A binder for this site faced an awkward chemical problem: much of the surface was loop, with exposed backbone groups lying among aromatic, aliphatic and charged side chains. Covering the greasy parts meant taking water away from the polar ones, which would then need new partners.

The target was a thioredoxin domain-containing protein from Candidatus Lokiarchaeota, possibly a single domain of it: MVKEITEDELDEYIKTKKIVIADFSAVWCGPCKTLGKILEEKVVPKLENRDDIALVKIDIDKNRGIAEGLQIMSVPTMMFFYKGQRIVFQGENGQNEDRIVGFSPNIDQVIFSLIEQLEKTPEED

The starting design was a helical minibinder of 67 residues: DKEFLEHFIIIVESYIDQKEYVKETGDKFWKEHAEQNFIENLRSLFRGYGLEEKFEEILKILLKLLN

All the structures and effects described here came from computation, and none was confirmed by experiment. The binder's first helix lay along the target's Trp28, Gly30 and Pro31, while its second ran past the target loops carrying Met73 to Val75 and Val101 to Pro105. Every substitution was made in the binder, and each candidate was compared with the parent sequence, the best design up to that point.

The first candidate changed glutamine 18 to methionine and glutamate 40 to arginine, and it ranked lower. Methionine still lay against the target's Trp28, but arginine only grazed Val101, where glutamate had rested, and the binder's Asn37 lost its hydrogen bond to target Ser74. Either substitution could have been responsible.

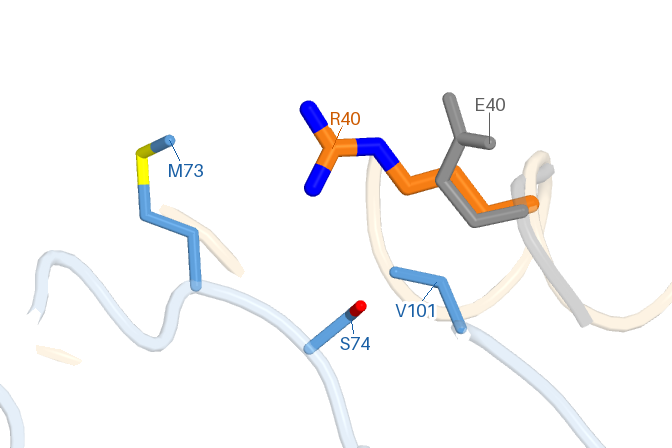
Glutamate 40 to arginine near target Met73, Ser74 and Val101, with the old side chain gray, the new one orange and the target blue. Dashes in these pictures mark polar contacts in a single prediction; the text goes by what most predictions agree on, which may be fewer bonds.

With glutamate 40 to aspartate and serine 44 to alanine, predicted affinity rose. The shorter acid hydrogen-bonded to the target's Ser74, as binder Asn37 ceased to, and still touched Val101. Alanine stayed against target Gly102 but gave up serine's bond to the Phe103 backbone. Aspartate's reach may have suited the site, though neither change was tested alone. Both entered the parent sequence.

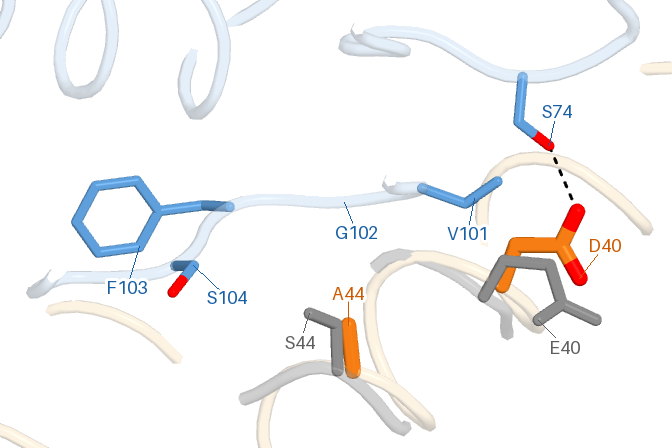
Serine 44 to alanine and glutamate 40 to aspartate, with target Ser74 and Val101 to Ser104.

Glutamine 18 to leucine, on its own, ranked higher and was kept. Both side chains met the target's Trp28, but a hydrocarbon probably covered that indole ring at less cost than an amide, which prefers water. The gain came even though the binder's Tyr21 slipped off the same ring.

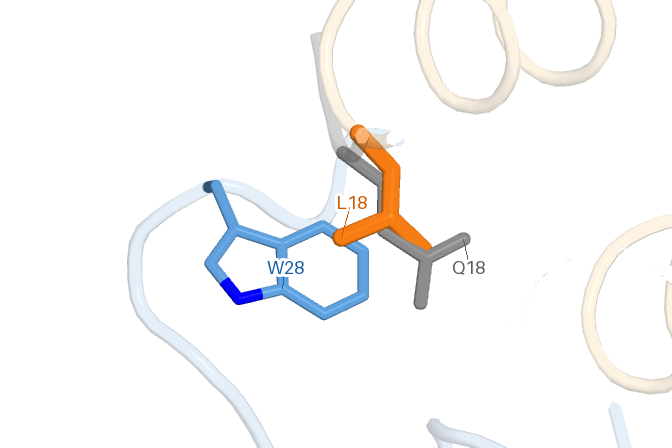
Glutamine 18 to leucine beside target Trp28.

Asparagine 41 to glutamate came next, and predicted affinity fell sharply. Contact with the target's Pro31 survived, but the hydrogen bond moved from the backbone of Val75 to that of Phe103. An amide can donate and accept hydrogen bonds, whereas a carboxylate only accepts, and enclosing its charge was probably costly.

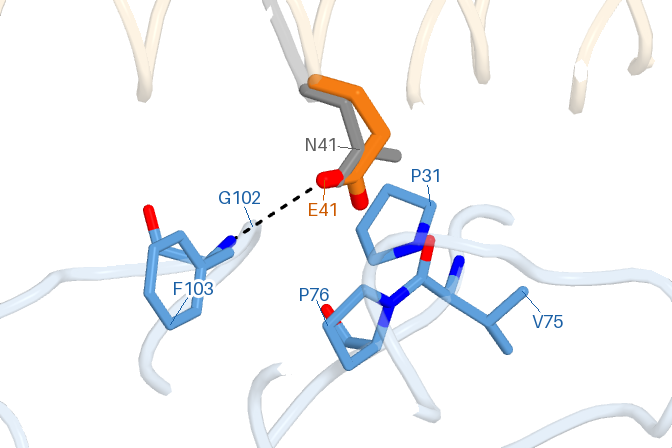
Asparagine 41 to glutamate among target Pro31, Val75 and Phe103.

A candidate combining isoleucine 10 to methionine with tryptophan 30 to phenylalanine ranked lower. Methionine extended its reach to the target's Thr34 and Phe103. Phenylalanine still met target Trp28 and Ile60, but lost Val75 and, lacking the indole NH, the hydrogen bond to Asp61. Those losses plausibly outweighed the added contact.

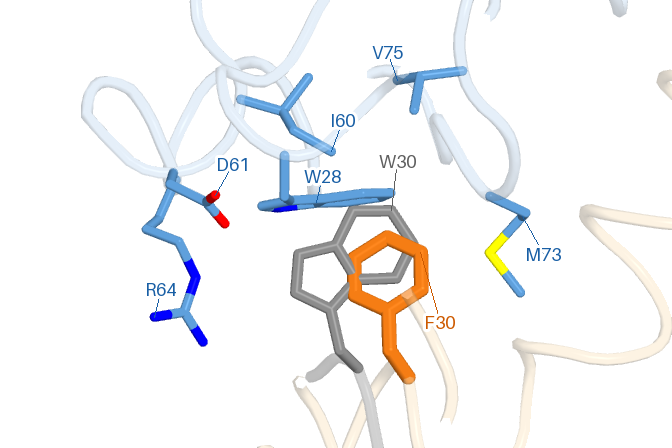
Tryptophan 30 to phenylalanine near target Trp28, Ile60, Asp61 and Val75.

Predicted affinity fell with leucine 18 to methionine. Leucine had rested on the target's Trp28, whereas methionine made no lasting contact. Being hydrophobic was apparently not enough, and a branched, less flexible chain may have held its place better.

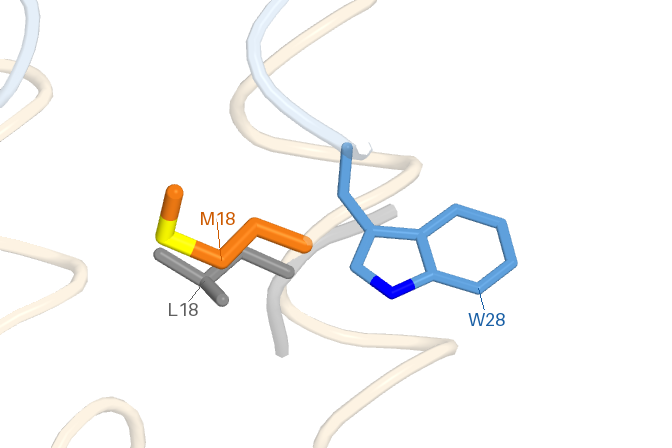
Leucine 18 to methionine beside target Trp28.

Serine 14 to asparagine, tryptophan 30 to isoleucine and asparagine 37 to lysine together ranked far lower. The complex could not be modelled reliably, so no new contacts could be read. The original residues had hydrogen-bonded to the target's Gly30 backbone, Asp61 and Val75 backbone, respectively, and all were disturbed at once.

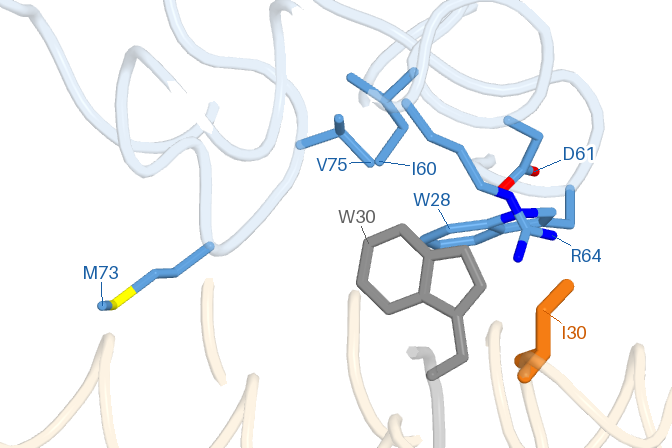
Tryptophan 30 to isoleucine, with target Trp28, Ile60, Asp61 and Val75.

The next candidate carried leucine 18 to phenylalanine, phenylalanine 29 to methionine and aspartate 40 to histidine, and predicted affinity fell steeply. The new phenylalanine still touched the target's Trp28, but methionine kept Arg64 while losing Ile60, and histidine sat against Ser74 without aspartate's hydrogen bond. The blame could not be divided.

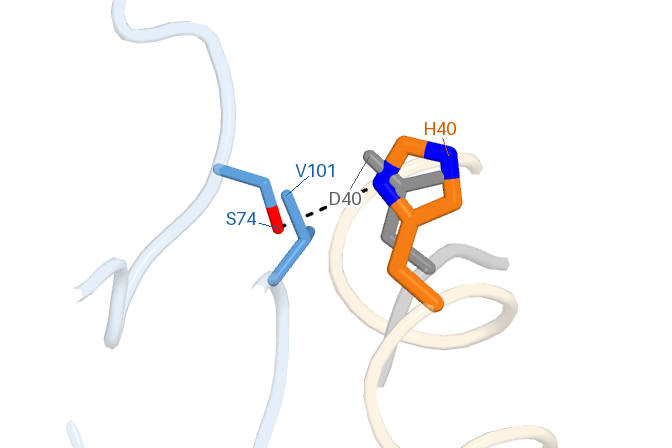
Aspartate 40 to histidine beside target Ser74 and Val101.

Leucine 18 to proline with tryptophan 30 to arginine ranked much lower. Proline, which tends to distort helices, lost hold of the target's Trp28. Arginine touched that ring but gave up Ile60, Val75 and the bond to Asp61, with which it formed no salt bridge despite their opposite charges.

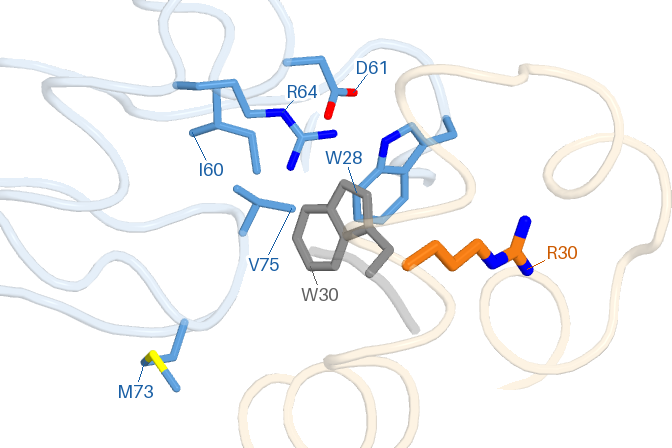
Tryptophan 30 to arginine near target Trp28, Ile60 and Asp61.

Isoleucine 10 to valine and arginine 47 to serine left predicted affinity essentially unchanged, and the parent sequence stood. Valine covered the target's Gly30 and Pro31 as isoleucine had, while serine replaced arginine's contact with Glu92 by a hydrogen bond. Both positions seemed tolerant, unless their effects cancelled.

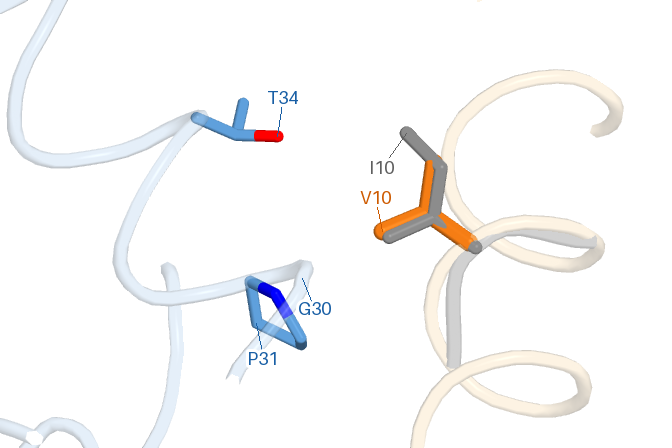
Isoleucine 10 to valine near target Gly30, Pro31 and Thr34.

Leucine 18 to valine, paired with isoleucine 58 to threonine, ranked higher, and both were adopted. Valine stayed against the target's Trp28, and the binder's Tyr21 returned to that ring and also reached Asp61, perhaps because the smaller neighbor left room. Position 58, in the third helix, had no stable target contact either way, though an indirect effect remained possible.

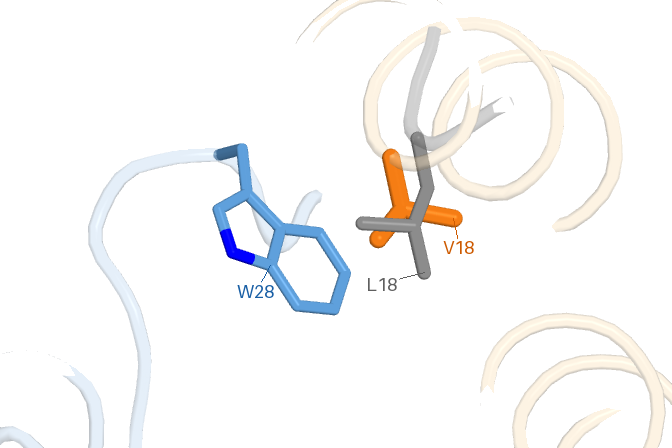
Leucine 18 to valine beside target Trp28.

With isoleucine 11 to valine, aspartate 27 to asparagine and alanine 44 to glycine, predicted affinity rose, and all three were carried forward. Position 11 remained marginal to the interface. Asparagine removed a like charge near the target's Asp61, at the price of a salt bridge to Arg64. Glycine may have let the helix settle closer, since binder Asn41 now met target Gly102. Binder Ile10 also reached target Thr34, while binder Ser14 lost its bond to the Gly30 backbone. No single substitution could be credited.

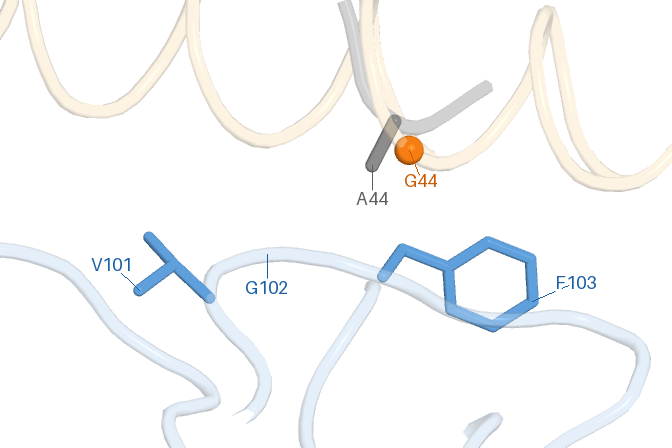
Alanine 44 to glycine beside target Val101, Gly102 and Phe103.

Tyrosine 49 to phenylalanine ranked lower. Either ring lay against the target's Pro105, and elsewhere binder Ile10 left target Thr34 while binder Ser14 regained its backbone bond. The contacts did not clearly explain why the hydroxyl mattered.

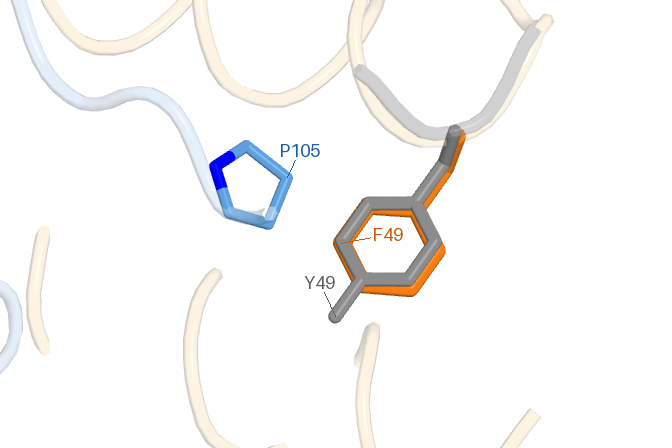
Tyrosine 49 to phenylalanine against target Pro105.

For isoleucine 10 to glutamine with tryptophan 30 to tyrosine, predicted affinity fell a long way. Glutamine bonded to the target's Gly30 backbone but left Pro31 and Thr34. Tyrosine preserved the bond to target Asp61 yet lost Trp28, Ile60, Ser74 and Val75. Hydrogen bonds seemed a poor substitute for so much close packing.

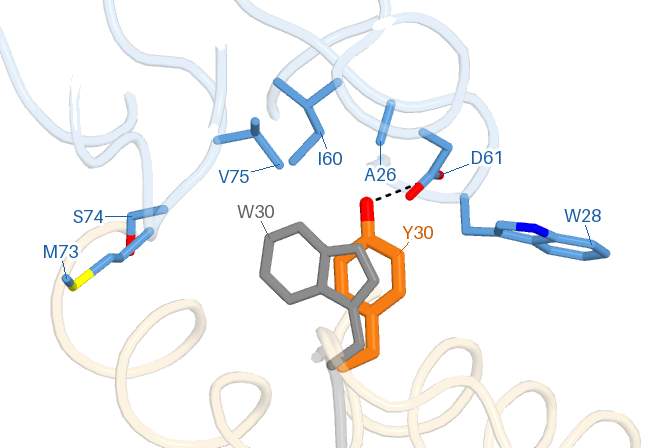
Tryptophan 30 to tyrosine near target Trp28, Ile60, Asp61 and Val75.

Histidine 7 to aspartate and valine 18 to phenylalanine ranked far lower. The positions still touched the target's Phe103 and Trp28, respectively, so the contacts explained little. A carboxylate may have been unwelcome against an aromatic ring, or phenylalanine too bulky at 18.

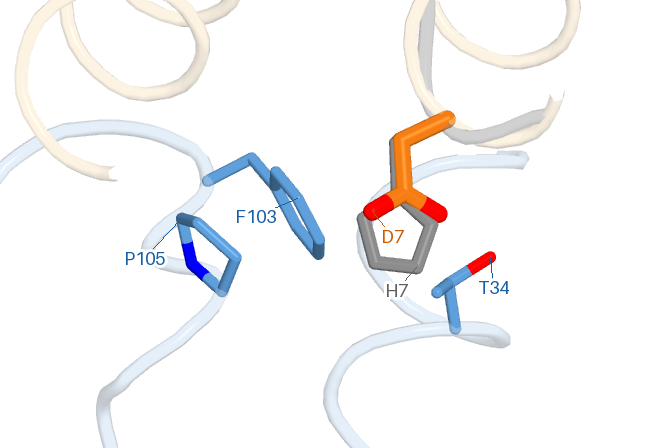
Histidine 7 to aspartate near target Thr34, Phe103 and Pro105.

Leucine 45 to phenylalanine ranked about level and was not kept. Both residues lay against the target's Phe103, and a new hydrogen bond between the two backbones brought no evident benefit.

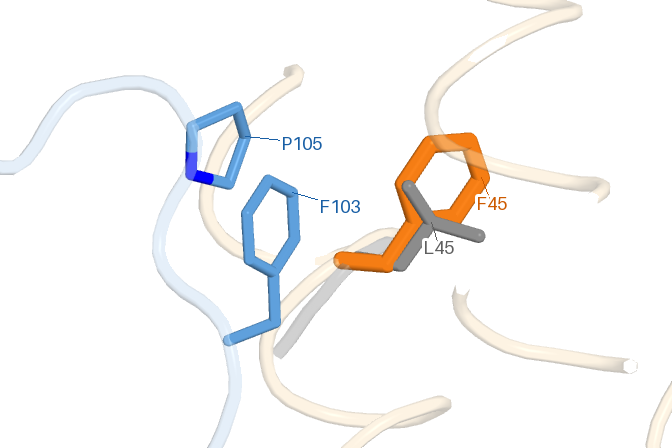
Leucine 45 to phenylalanine beside target Phe103 and Pro105.

Valine 11 to isoleucine, tryptophan 30 to phenylalanine and asparagine 41 to glutamate together sent predicted affinity sharply down. No dependable arrangement of the complex emerged. The parent's Trp30 had bonded to target Asp61, and its Asn41 to the Val75 and Phe103 backbones. Glutamate was a likely contributor, having been damaging alone.

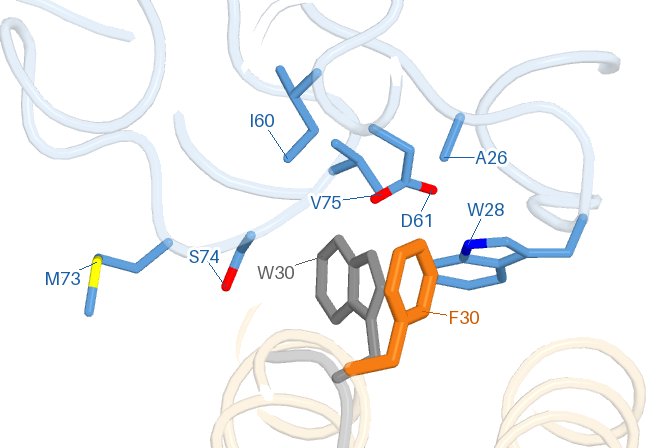
Tryptophan 30 to phenylalanine, laid onto the earlier design's pose, with target Trp28, Ile60 and Asp61.

Phenylalanine 29 to aspartate with glycine 48 to leucine ranked much lower. Aspartate made a salt bridge to the target's Arg64 but abandoned Met73. Leucine touched target Pro105 and Asn106, but glycine's backbone bond to Asn106 disappeared, and binder Tyr49 left Pro105, possibly crowded out.

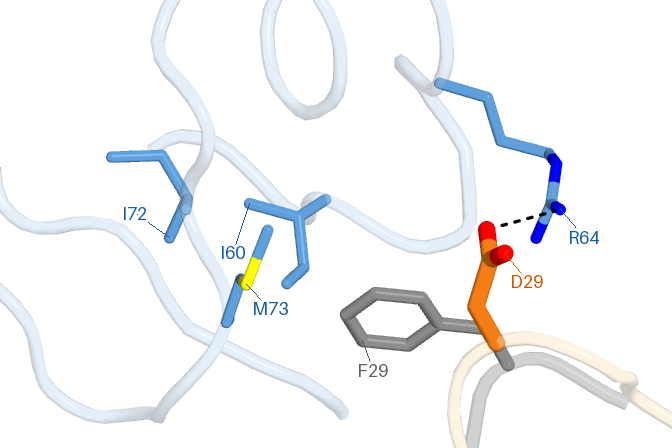
Phenylalanine 29 to aspartate near target Arg64 and Met73.

The best design overall was therefore the candidate that introduced Val11, Asn27 and Gly44, on top of Val18, Asp40 and Thr58. It ranked far higher than the start, with a confidently predicted interface: DKEFLEHFIIVVESYIDVKEYVKETGNKFWKEHAEQNFIDNLRGLFRGYGLEEKFEETLKILLKLLN

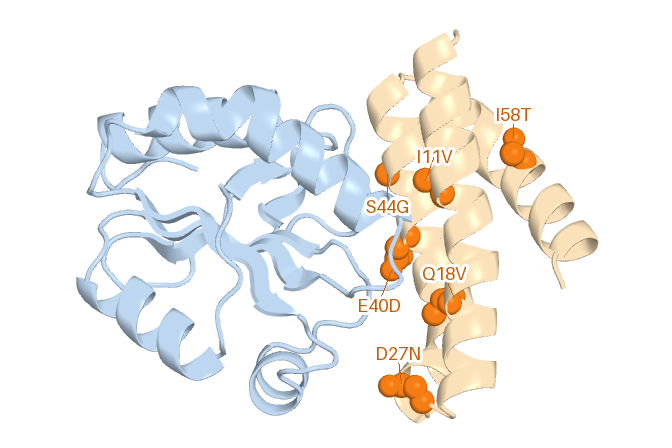
The final complex, with the target pale blue, the binder pale orange and side chains differing from the start as orange spheres.

What the predictions favored was a large ring that could also donate a hydrogen bond at binder position 30, where tryptophan spanned the target's Trp28, Ile60 and Val75 and bonded to Asp61. Every replacement ranked lower, though always alongside other changes. Position 18 did best with a compact, branched hydrocarbon against target Trp28, and position 41 with a neutral amide facing the target's backbone, as asparagine also did at 37.

Around that core, the preferred designs had isoleucine or valine at 10 over target Pro31, phenylalanine at 29, tyrosine at 49 against target Pro105, and aspartate at 40 for target Ser74. Less certainly, they favored little or no side chain at 44 and 48. The things to avoid were an acid at 41, a flexible or bulky residue or proline at 18, and giving up snug hydrophobic contact in exchange for a hydrogen bond or salt bridge.